The target is profilin from octopus.

Target sequence: MNSLAFAPASHYHQNSSWKKWLEHLLKNFKNLELREAGLVLHSGLTLSRSKGFKITNKELQHIGNCFCDPTIELISLNGITYCIKVFTPTQLVAFNGARYVVISKTQSMFIILLCSSPKKSRALSDWLKIAASKIIDPQP

Starting binder sequence: MKPYKLSDAQLKFLIFLIDLLPELVKAMEEDNDDFDDEKIMKIFKKLIEIVDKYEKKNKNSKIFKKN

Predicted complex (target, then binder):
């Protein structure tokens, strides 16, 4: 798909259930220092996001490639580079100093959490593995 | 393809998962010392057990009953 960069937030479908879940997540994970979050379909369409969550189409495509190519060591989000330290076919965790990103891949979407407080990163990533495994995506 | 939507039951379950984690992490912080990895593993196992109980309860009451 050869396309110019969209404004994915301007084209996401209004989805009150995902918005409610993400708002609850951001509110209740402040003590885990969750800063930004996004629910992004593999196509690039954003189901829901926090105000400061930004991702370009190029950055999203690269993240998708990381799940197919374990030799890739870096990802980028909103122009910030993170080093991948933990990788499975369905989840990666990447760090830039005290900040980290946890990304889980479901059949239809990426769940992307931007956090600080690295000593809590395992608890958050394990939790997200469970949460992502319970998201049953519609089949095409 | 229609946009994916969460049912009320799915949304409640996913909110339950959110509410569960801060309490487990807070308990870990109260005992937080040089053995954080073992405590994280215990919390993860407890999280799995709680989720499994929740799913069994909901399968018996809603998801697999057609009546």
């Amino acid at each position: 798909m050869n396309s110019l960069a969209f404004a994915p937030a301007s084209h996401y479908h209004q989805n009150s259930s995902w918005k409610k879940w993400l708002e609850h997540l951001l509110k209740n994970f402040k003590n885990l220092e969750l800063r930004e979050a996004g629910l992004v379909l593999h196509s690039g369409l954003t189901l829901s996001r926090s105000k400061g969550f930004k991702i370009t189409n190029k950055e999203l495509q690269h993240i998708g490639n990381c799940f197919c190519d374990p030799t890739i060591e870096l990802i980028s989000l909103n122009g910030i580079t993170y080093c991948i330290k933990v990788f499975t076919p369905t989840q990666l965790v990447a760090f830039n100093g005290a900040r980290y990103v946890v990304i889980s891949k479901t059949q239809s979407m990426f769940i992307i959490l931007l956090c600080s407080s690295p000593k809590k990163s395992r608890a958050l990533s394990d939790w997200l593995k469970i949460a992502a495994s319970k998201i049953i995506d519609p089949q095409p | 393809m229609k946009p994916y939507k969460l049912s009320d039951a799915q949304l409640k379950f996913l909110i339950f998962l959110i509410d569960l984690l801060p309490e487990l992490v807070k308990a870990m912080e109260e005992d937080n010392d040089d053995f954080d990895d073992e405590k994280i593993m215990k919390i993860f196992k407890k999280l799995i057990e709680i989720v499994d109980k929740y799913e069994k309860k909901n399968k018996n009451s809603k998801i697999f009953k057609k009546n």

All structures and binding changes described here are predictions of a computational model, not experimental observations.

The first variant, F35Y+F44I, is expected to be a weaker binder than the starting design. In the binder's second helix, F44 lies against target D126 and I130, whereas the smaller isoleucine reaches only D126. The new loop tyrosine merely grazes target R122, and binder L47 loses target W127. Thinner hydrophobic cover over the target's helix may be the cost. The starting sequence remains the working design.

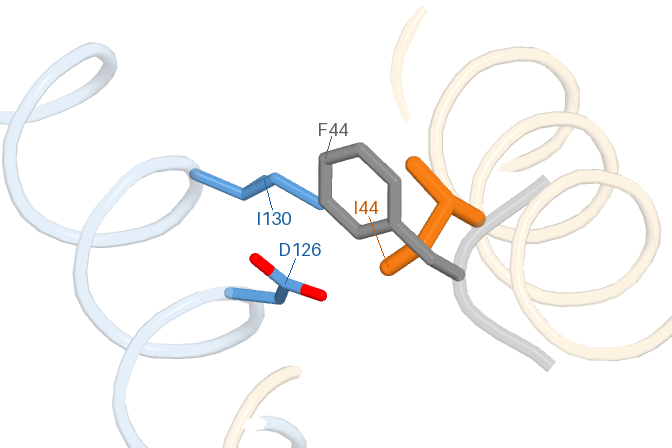
F44I beside target D126 and I130, with the old side chain in gray, the new one in orange and target residues in blue. These views use one predicted model apiece and draw its polar contacts as dashes; some don't hold up in repeat predictions, and the text doesn't count them.

With L11N+L21Y+D37E, the modelled interface deteriorates sharply, and the binder cannot be placed reliably. In the working design's first helix, L11 rests on target S17, K20 and W21, and L21 sits among target F29, L32, L124 and W127. A polar asparagine or a bulky tyrosine could upset these largely nonpolar contacts. D37E at least keeps the charge that pairs with target R122.

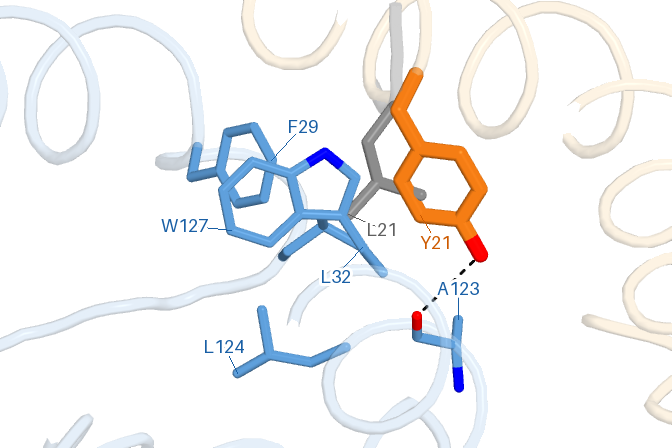
L21Y with target F29, L32, L124 and W127.

F13D+D37W+I48K is strongly disfavored by the calculation, again leaving no trustworthy arrangement to inspect. The changes remove the binder's aromatic contact with target K134, give up its salt bridge to target R122, and put a charge where I48 skims target I130. Aspartate might seem a natural partner for lysine, but it cannot replace a ring lying along the lysine's hydrocarbon stem.

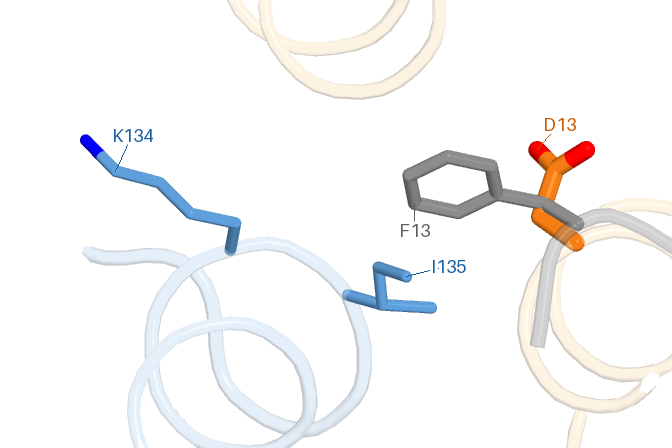
F13D near target K134 and I135.

L6Y+L11F+I18V is expected to bind more weakly, with the binder shifting on the target. Binder I18 is surrounded by target W21, H24, L25, N28, F29 and W127, and the shorter valine no longer reaches F29. Binder F11 trades target K20 and W21 for W18. Binder Y6 gives up its backbone hydrogen bond to target S17 and moves toward target I135 through P138, bonding to D137. These new loop contacts apparently do not offset the losses.

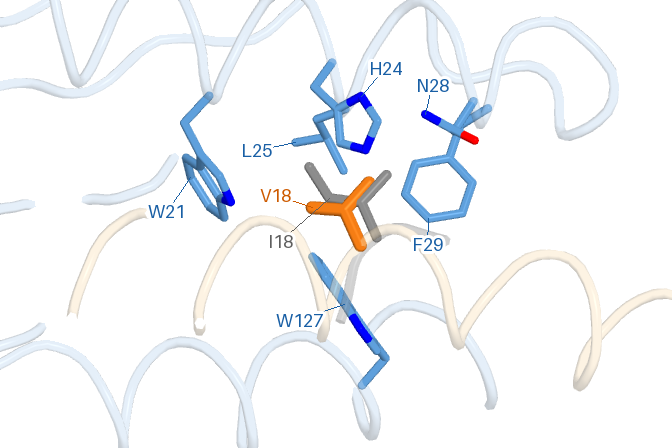
I18V among target W21, H24, L25, N28, F29 and W127.

P3K+L17I+L21G leaves the modelled interface about as good as before, although the binder shifts. Binder I17 keeps the leucine's contacts with target W127 and A131 and adds K134, while K3 only brushes the target's tail. Glycine at binder position 21 gives up nearly all of the leucine's hydrophobic contacts. That large side chain therefore seems dispensable, perhaps because binder M28 and F35 settle against target A123 and R122, respectively. The working design stays as it is.

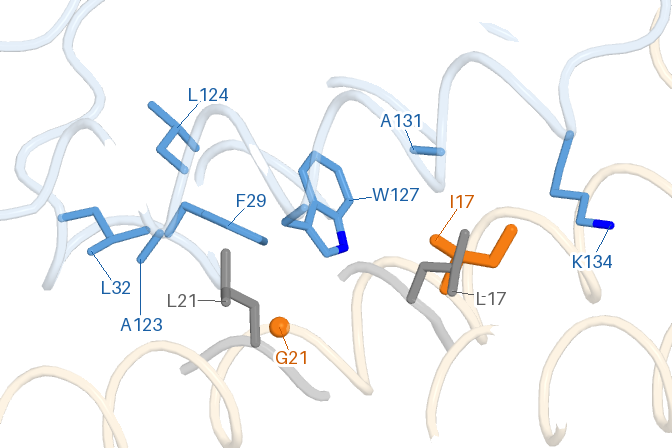
L17I and L21G with target F29, L32, L124, W127, A131 and K134.

D19H+P22H+E29Y is disfavored by the calculation. Both new histidines on the first helix hydrogen-bond to target N28, but at the expense of binder D19's bond to target H24 and binder P22's contact with target F29. Binder Y29 loses the glutamate's salt bridge to target K120 and finds no lasting partner. Binder L21 and V25 also leave target L32, so the new polar contacts may be poor compensation for lost nonpolar ones.

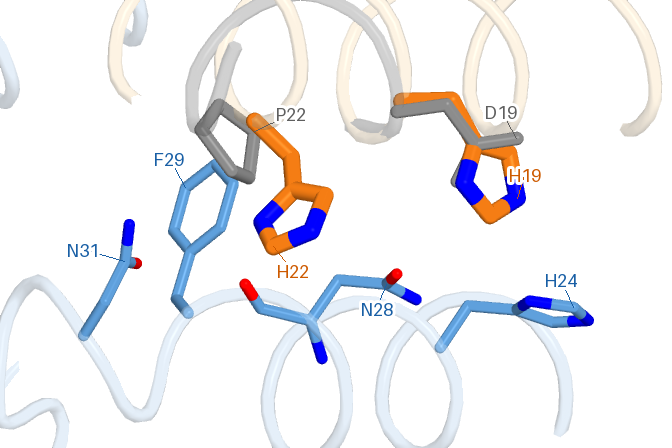
P22H and D19H near target H24, N28, F29 and N31.

For L6M+L14F+F44Y, the modelled interface deteriorates. Binder L14 fits among target W18, W21 and I135; phenylalanine loses W18 and reaches A131 and K134 instead. Binder M6 stays against target S17 and W18 but without the backbone hydrogen bond, and Y44 keeps the same partners as F44. The larger ring at position 14 may fit poorly between the target's helices, though this variant does not isolate it.

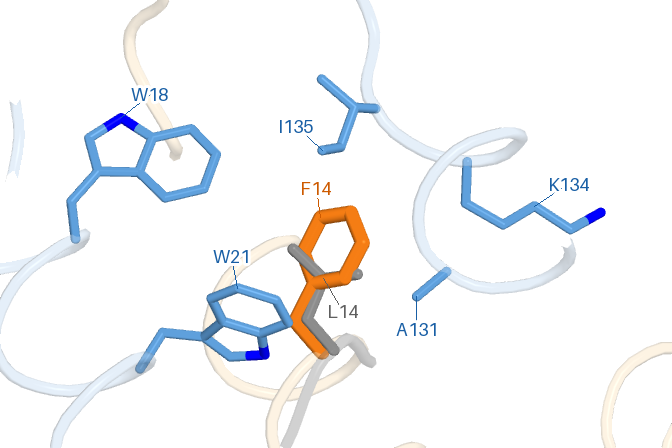
L14F among target W18, W21, A131, K134 and I135.

Y4Q+L6M is expected to bind about as well as the working design and is not kept. Binder Y4 has broad contact with target W18, M109 and I135 through P138, including a hydrogen bond to the I136 backbone; glutamine retains only a glancing touch on W18. Binder M6 again loses the bond to target S17. These particular loop contacts appear to matter less than their extent suggests, which points toward L14F or F44Y as the previous variant's problem.

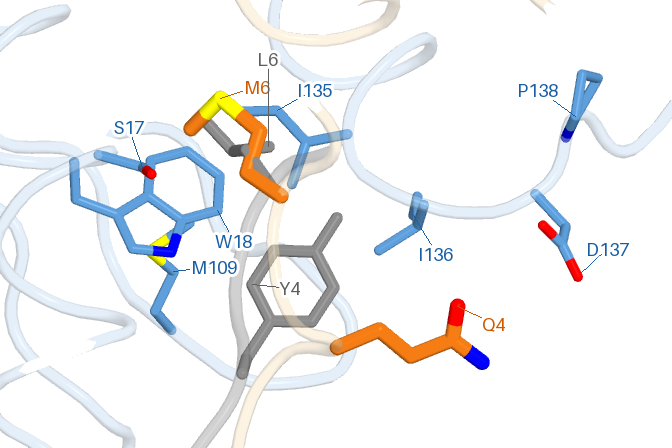
Y4Q and L6M with target S17, W18, M109 and I135 through P138.

L17I+F44M+K66N is favored by the calculation and becomes the working design. Binder I17 again adds target K134 to its contacts with W127 and A131, and flexible M44 covers target D126 and I130 as the phenylalanine did. Position 66 has no steady contact before or after. Elsewhere, binder D52 forms a salt bridge with target K134, and binder L24 and M28 meet target A123, while some contacts with target F29, L124 and W127 lapse. Closer engagement of K134 may help, but no single change can take the credit.

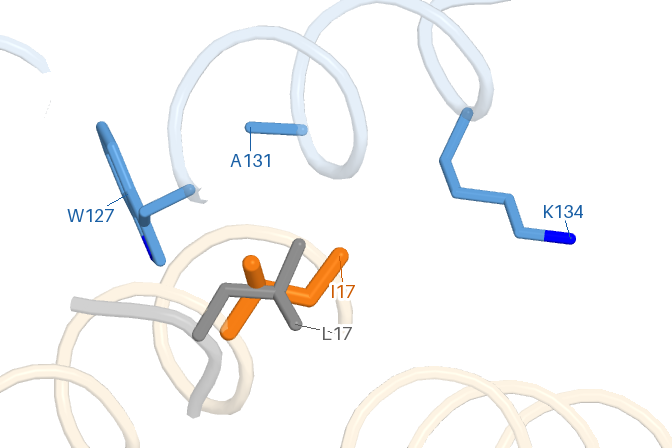
L17I beside target W127, A131 and K134.

L6A+Q10R+P22R is expected to be a much weaker binder, and its position on the target is uncertain. Alanine removes most of the side chain that binder L6 lays against target S17 and W18. Binder Q10 only skims target I136, and P22 now has no steady partner. Arginines at both positions add bulk and positive charge facing a lysine-rich surface, a plausible further penalty.

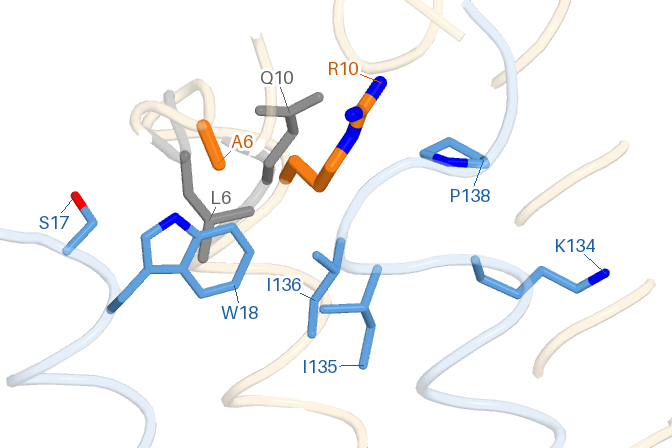
L6A and Q10R near target S17, W18, K134, I135 and I136.

With K5D+P22A+D37E, the modelled interface improves, and all three changes are carried forward. In the binder's opening loop, K5 only grazes target S17 and W18, whereas aspartate hydrogen-bonds to target N15. Binder A22 lightly meets target N28 and F29, and alanine generally suits a helix better than proline. Binder E37 preserves the salt bridge to target R122, making it an unlikely culprit in L11N+L21Y+D37E. Binder F35 and I40 also gain target K120 and A123, respectively, as binder L24 and M28 leave A123.

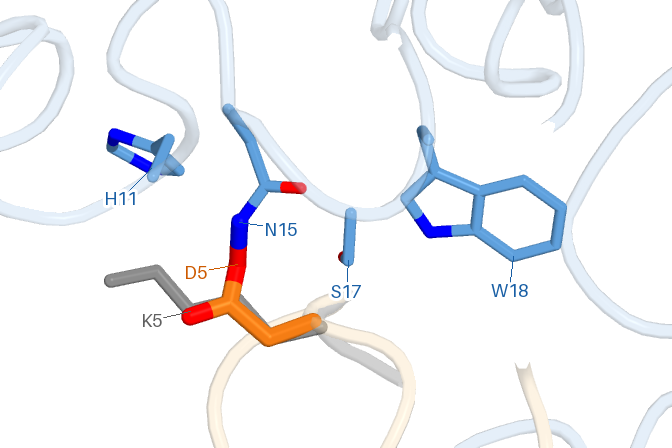
K5D near target H11, N15, S17 and W18.

Y4I+L6Y+L47V is heavily disfavored by the calculation, which finds no dependable way to seat the binder. In the current working design, binder Y4 lies against target L41, L47 and P138, binder L6 against target S17 and W18, and the binder's own L47 against target I130. Both variants containing L6Y have fared badly, so a ring may be awkward there. Shortening binder position 47 could also loosen the second helix.

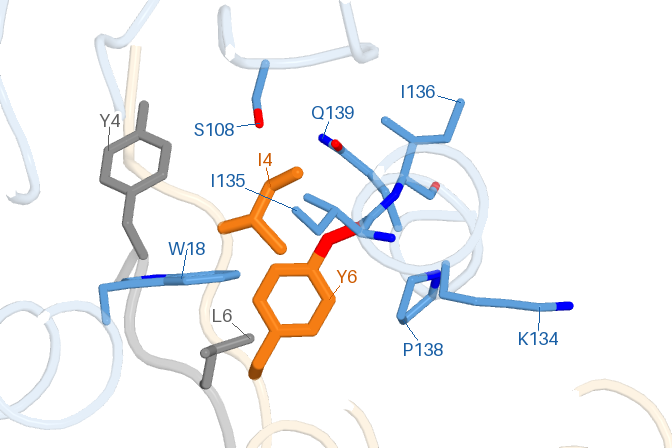
Y4I and L6Y near target W18, I135, I136 and P138.

L11D+I18F+I48W makes the modelled interface deteriorate severely, with no reliable complex emerging. Aspartate places a charge where binder L11 covers target W21. Phenylalanine must fit the space that binder I18 already fills among target W21, L25, F29 and W127, and tryptophan greatly enlarges the residue facing target I130. Buried charge and crowding are both reasonable explanations, and they cannot be separated here.

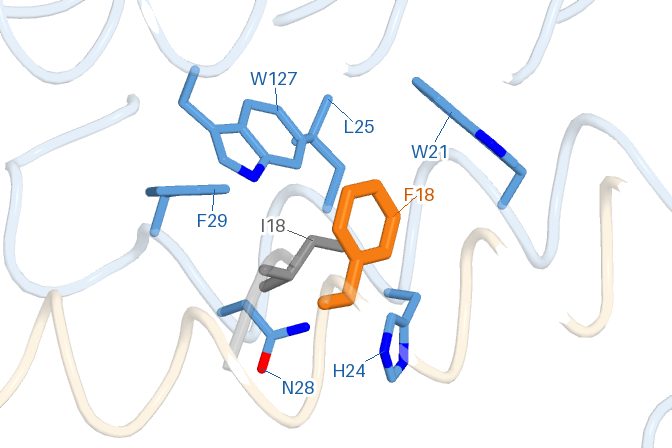
I18F among target W21, H24, L25, F29 and W127.

D5E+I17V+M44I is expected to be a far weaker binder. Binder E5 exchanges the hydrogen bond to target N15 for bonds to S17. Binder V17 keeps only target A131, losing W127 and K134, and I44 scarcely reaches target D126. Binder I18 also loses target F29. Isoleucine at position 44 has now featured in two weaker variants, suggesting that this site needs a longer reach.

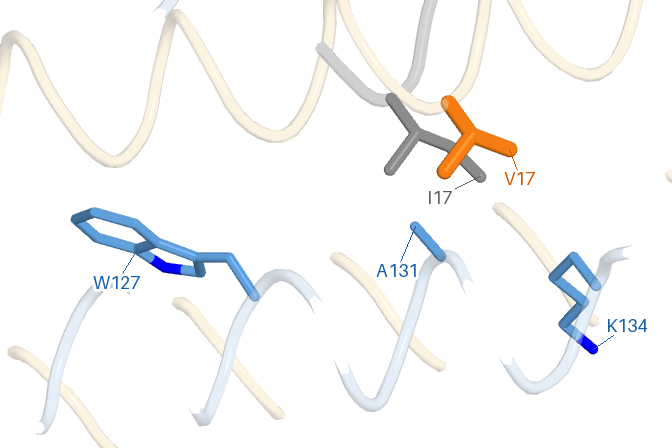
I17V beside target W127, A131 and K134.

D5E+L21G is favored by the calculation and becomes the working design. The longer binder E5 lies along target N15 and hydrogen-bonds to the backbone of S16 and to S17. Binder G21 again surrenders most of the leucine's contacts, but A22 now rests on target N28 and F29, and M44 reaches target A123. Removing bulk may let neighboring residues sit closer. Since D5E is acceptable here, the previous variant's decline more likely comes from I17V, M44I or both.

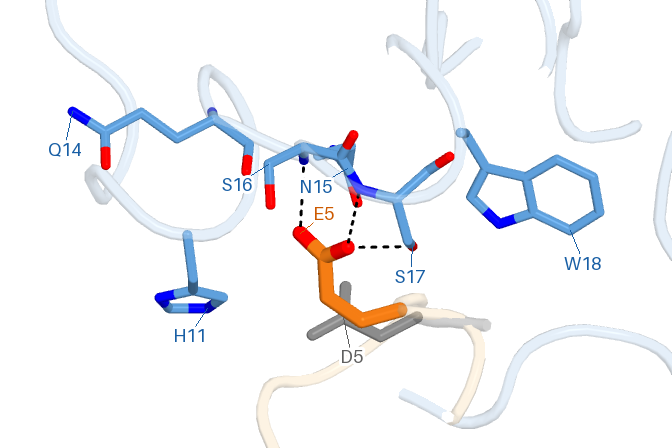
D5E near target N15, S16 and S17.

With L11Q+I17D+I18L, the modelled interface deteriorates markedly and the binder shifts. Binder D17 forms a salt bridge with target K134 but abandons W127 and A131. Binder Q11 gains a hydrogen bond to the backbone of target S17 while losing W21, and L18 keeps most of the isoleucine's partners except target N28. New polar bonds seem unable to replace nonpolar contact with the target's tryptophans.

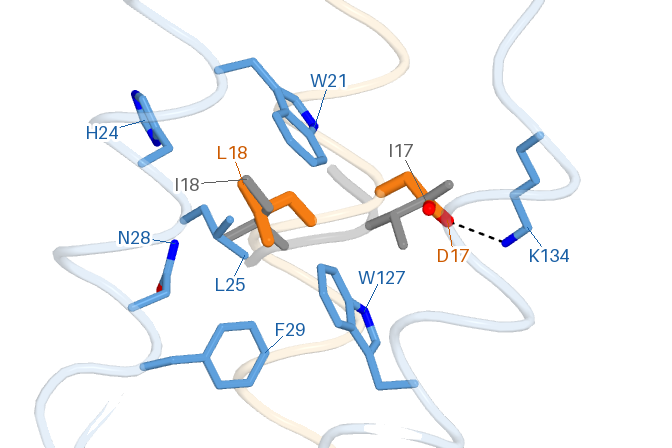
I18L and I17D with target W21, L25, N28, F29, W127 and K134.

V25I+F35Y is expected to be a stronger binder, and both changes join the working design. The contacts do little to explain this: binder I25 meets target L32 as valine did, Y35 keeps target K120 and A123, and A22 loses target N28. The slightly larger side chains may simply fill this end of the interface better. F35Y also appeared in the weaker first variant, so either its value depends on context or F44I was the liability there.

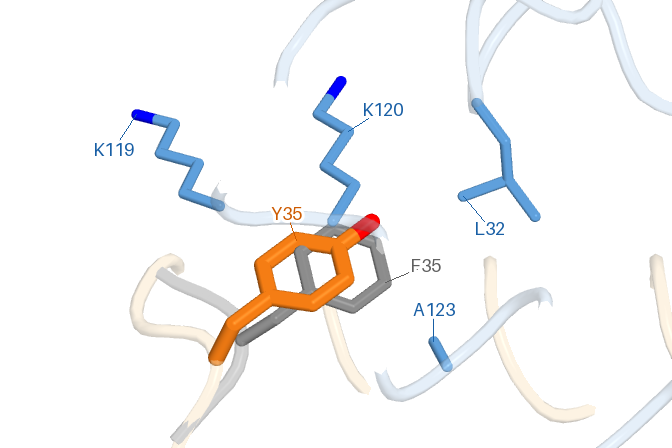
F35Y near target L32, K119, K120 and A123.

I15K+I40V+E55K is strongly disfavored by the calculation. Binder K15 still touches target H24 but brings a positive charge near target K20. In the second helix, V40 loses the isoleucine's hold on target R122, A123 and D126. Binder K55 hydrogen-bonds to the backbone of target K134, yet replaces a salt bridge with a pairing of like charges. Lost packing and repulsion could both contribute.

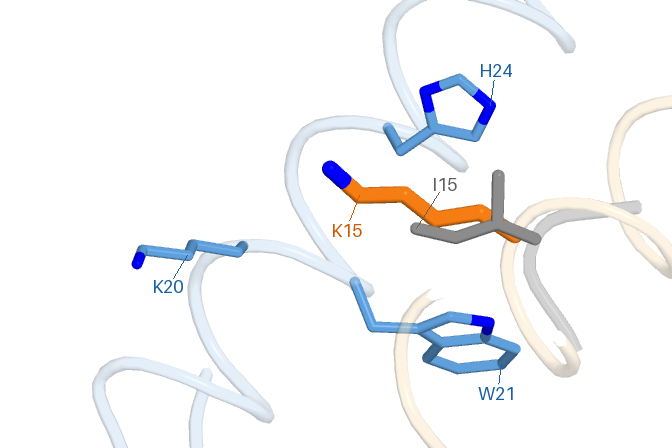
I15K near target K20, W21 and H24.

For E5N+I15Y, the modelled interface is essentially unchanged in quality, and the working design stands. Binder N5 keeps the hydrogen bonds to target S17 and trades N15 for Y12. Binder Y15 spreads beyond target H24 onto K20 and W21, while binder Q10 loses target I136 and L14 loses target K134. The gains and losses apparently balance.

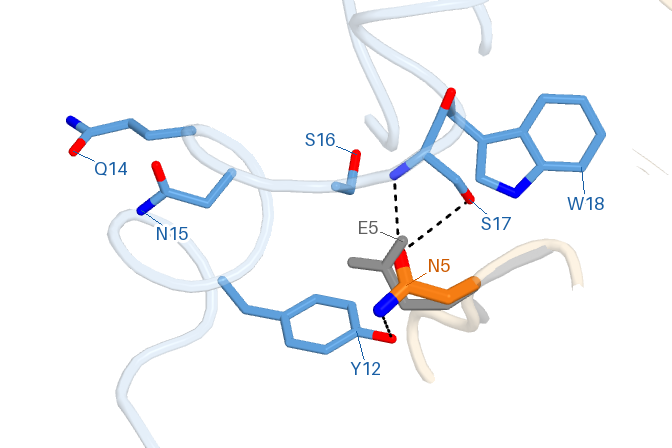
E5N near target Y12, N15, S16 and S17.

The best design overall carries K5E+L17I+L21G+P22A+V25I+F35Y+D37E+F44M+K66N. It is expected to be a much stronger binder than the starting design, and its interface is predicted with confidence.

Final binder sequence: MKPYELSDAQLKFLIFIIDLGAELIKAMEEDNDDYDEEKIMKIMKKLIEIVDKYEKKNKNSKIFKNN

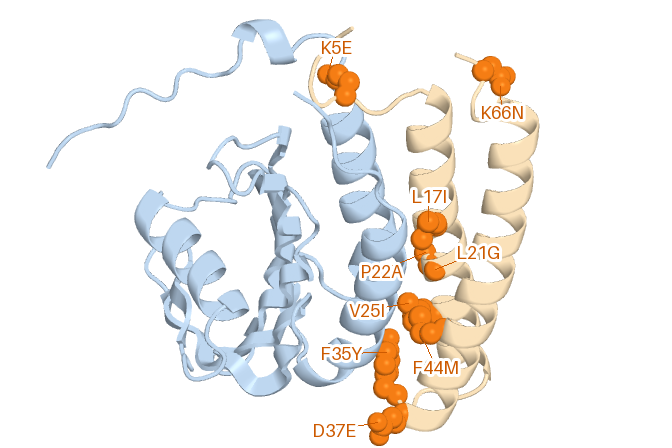
The final complex, with the target in pale blue, the binder in pale orange and side chains that differ from the start as orange spheres.

The predictions favor a binder whose first helix lays aliphatic side chains along the target's W18, W21, L25 and W127. Binder L11, L14, I17 and I18 form this core, and every variant that makes one of them polar, aromatic or shorter fares worse, although always alongside other changes. Farther along, small residues at binder positions 21 and 22, followed by I25 and Y35, suit the surface around target F29, L32 and K120.

On the second helix, the calculation favors hydrophobic side chains with enough reach to cover target A123 and I130, as binder I40, M44, L47 and I48 do between them. Acids flank this patch, with binder E37 paired to target R122 and binder D52 and E55 to target K134. In the opening loop, the preferred pattern is a hydrogen-bonding glutamate or asparagine at position 5 facing target S17, and leucine or methionine at position 6 against target W18.

The predictions argue against trading contact with the tryptophans for polar bonds, crowding the core with rings, trimming positions 17, 40 or 44, and placing positive charges opposite the target's lysines.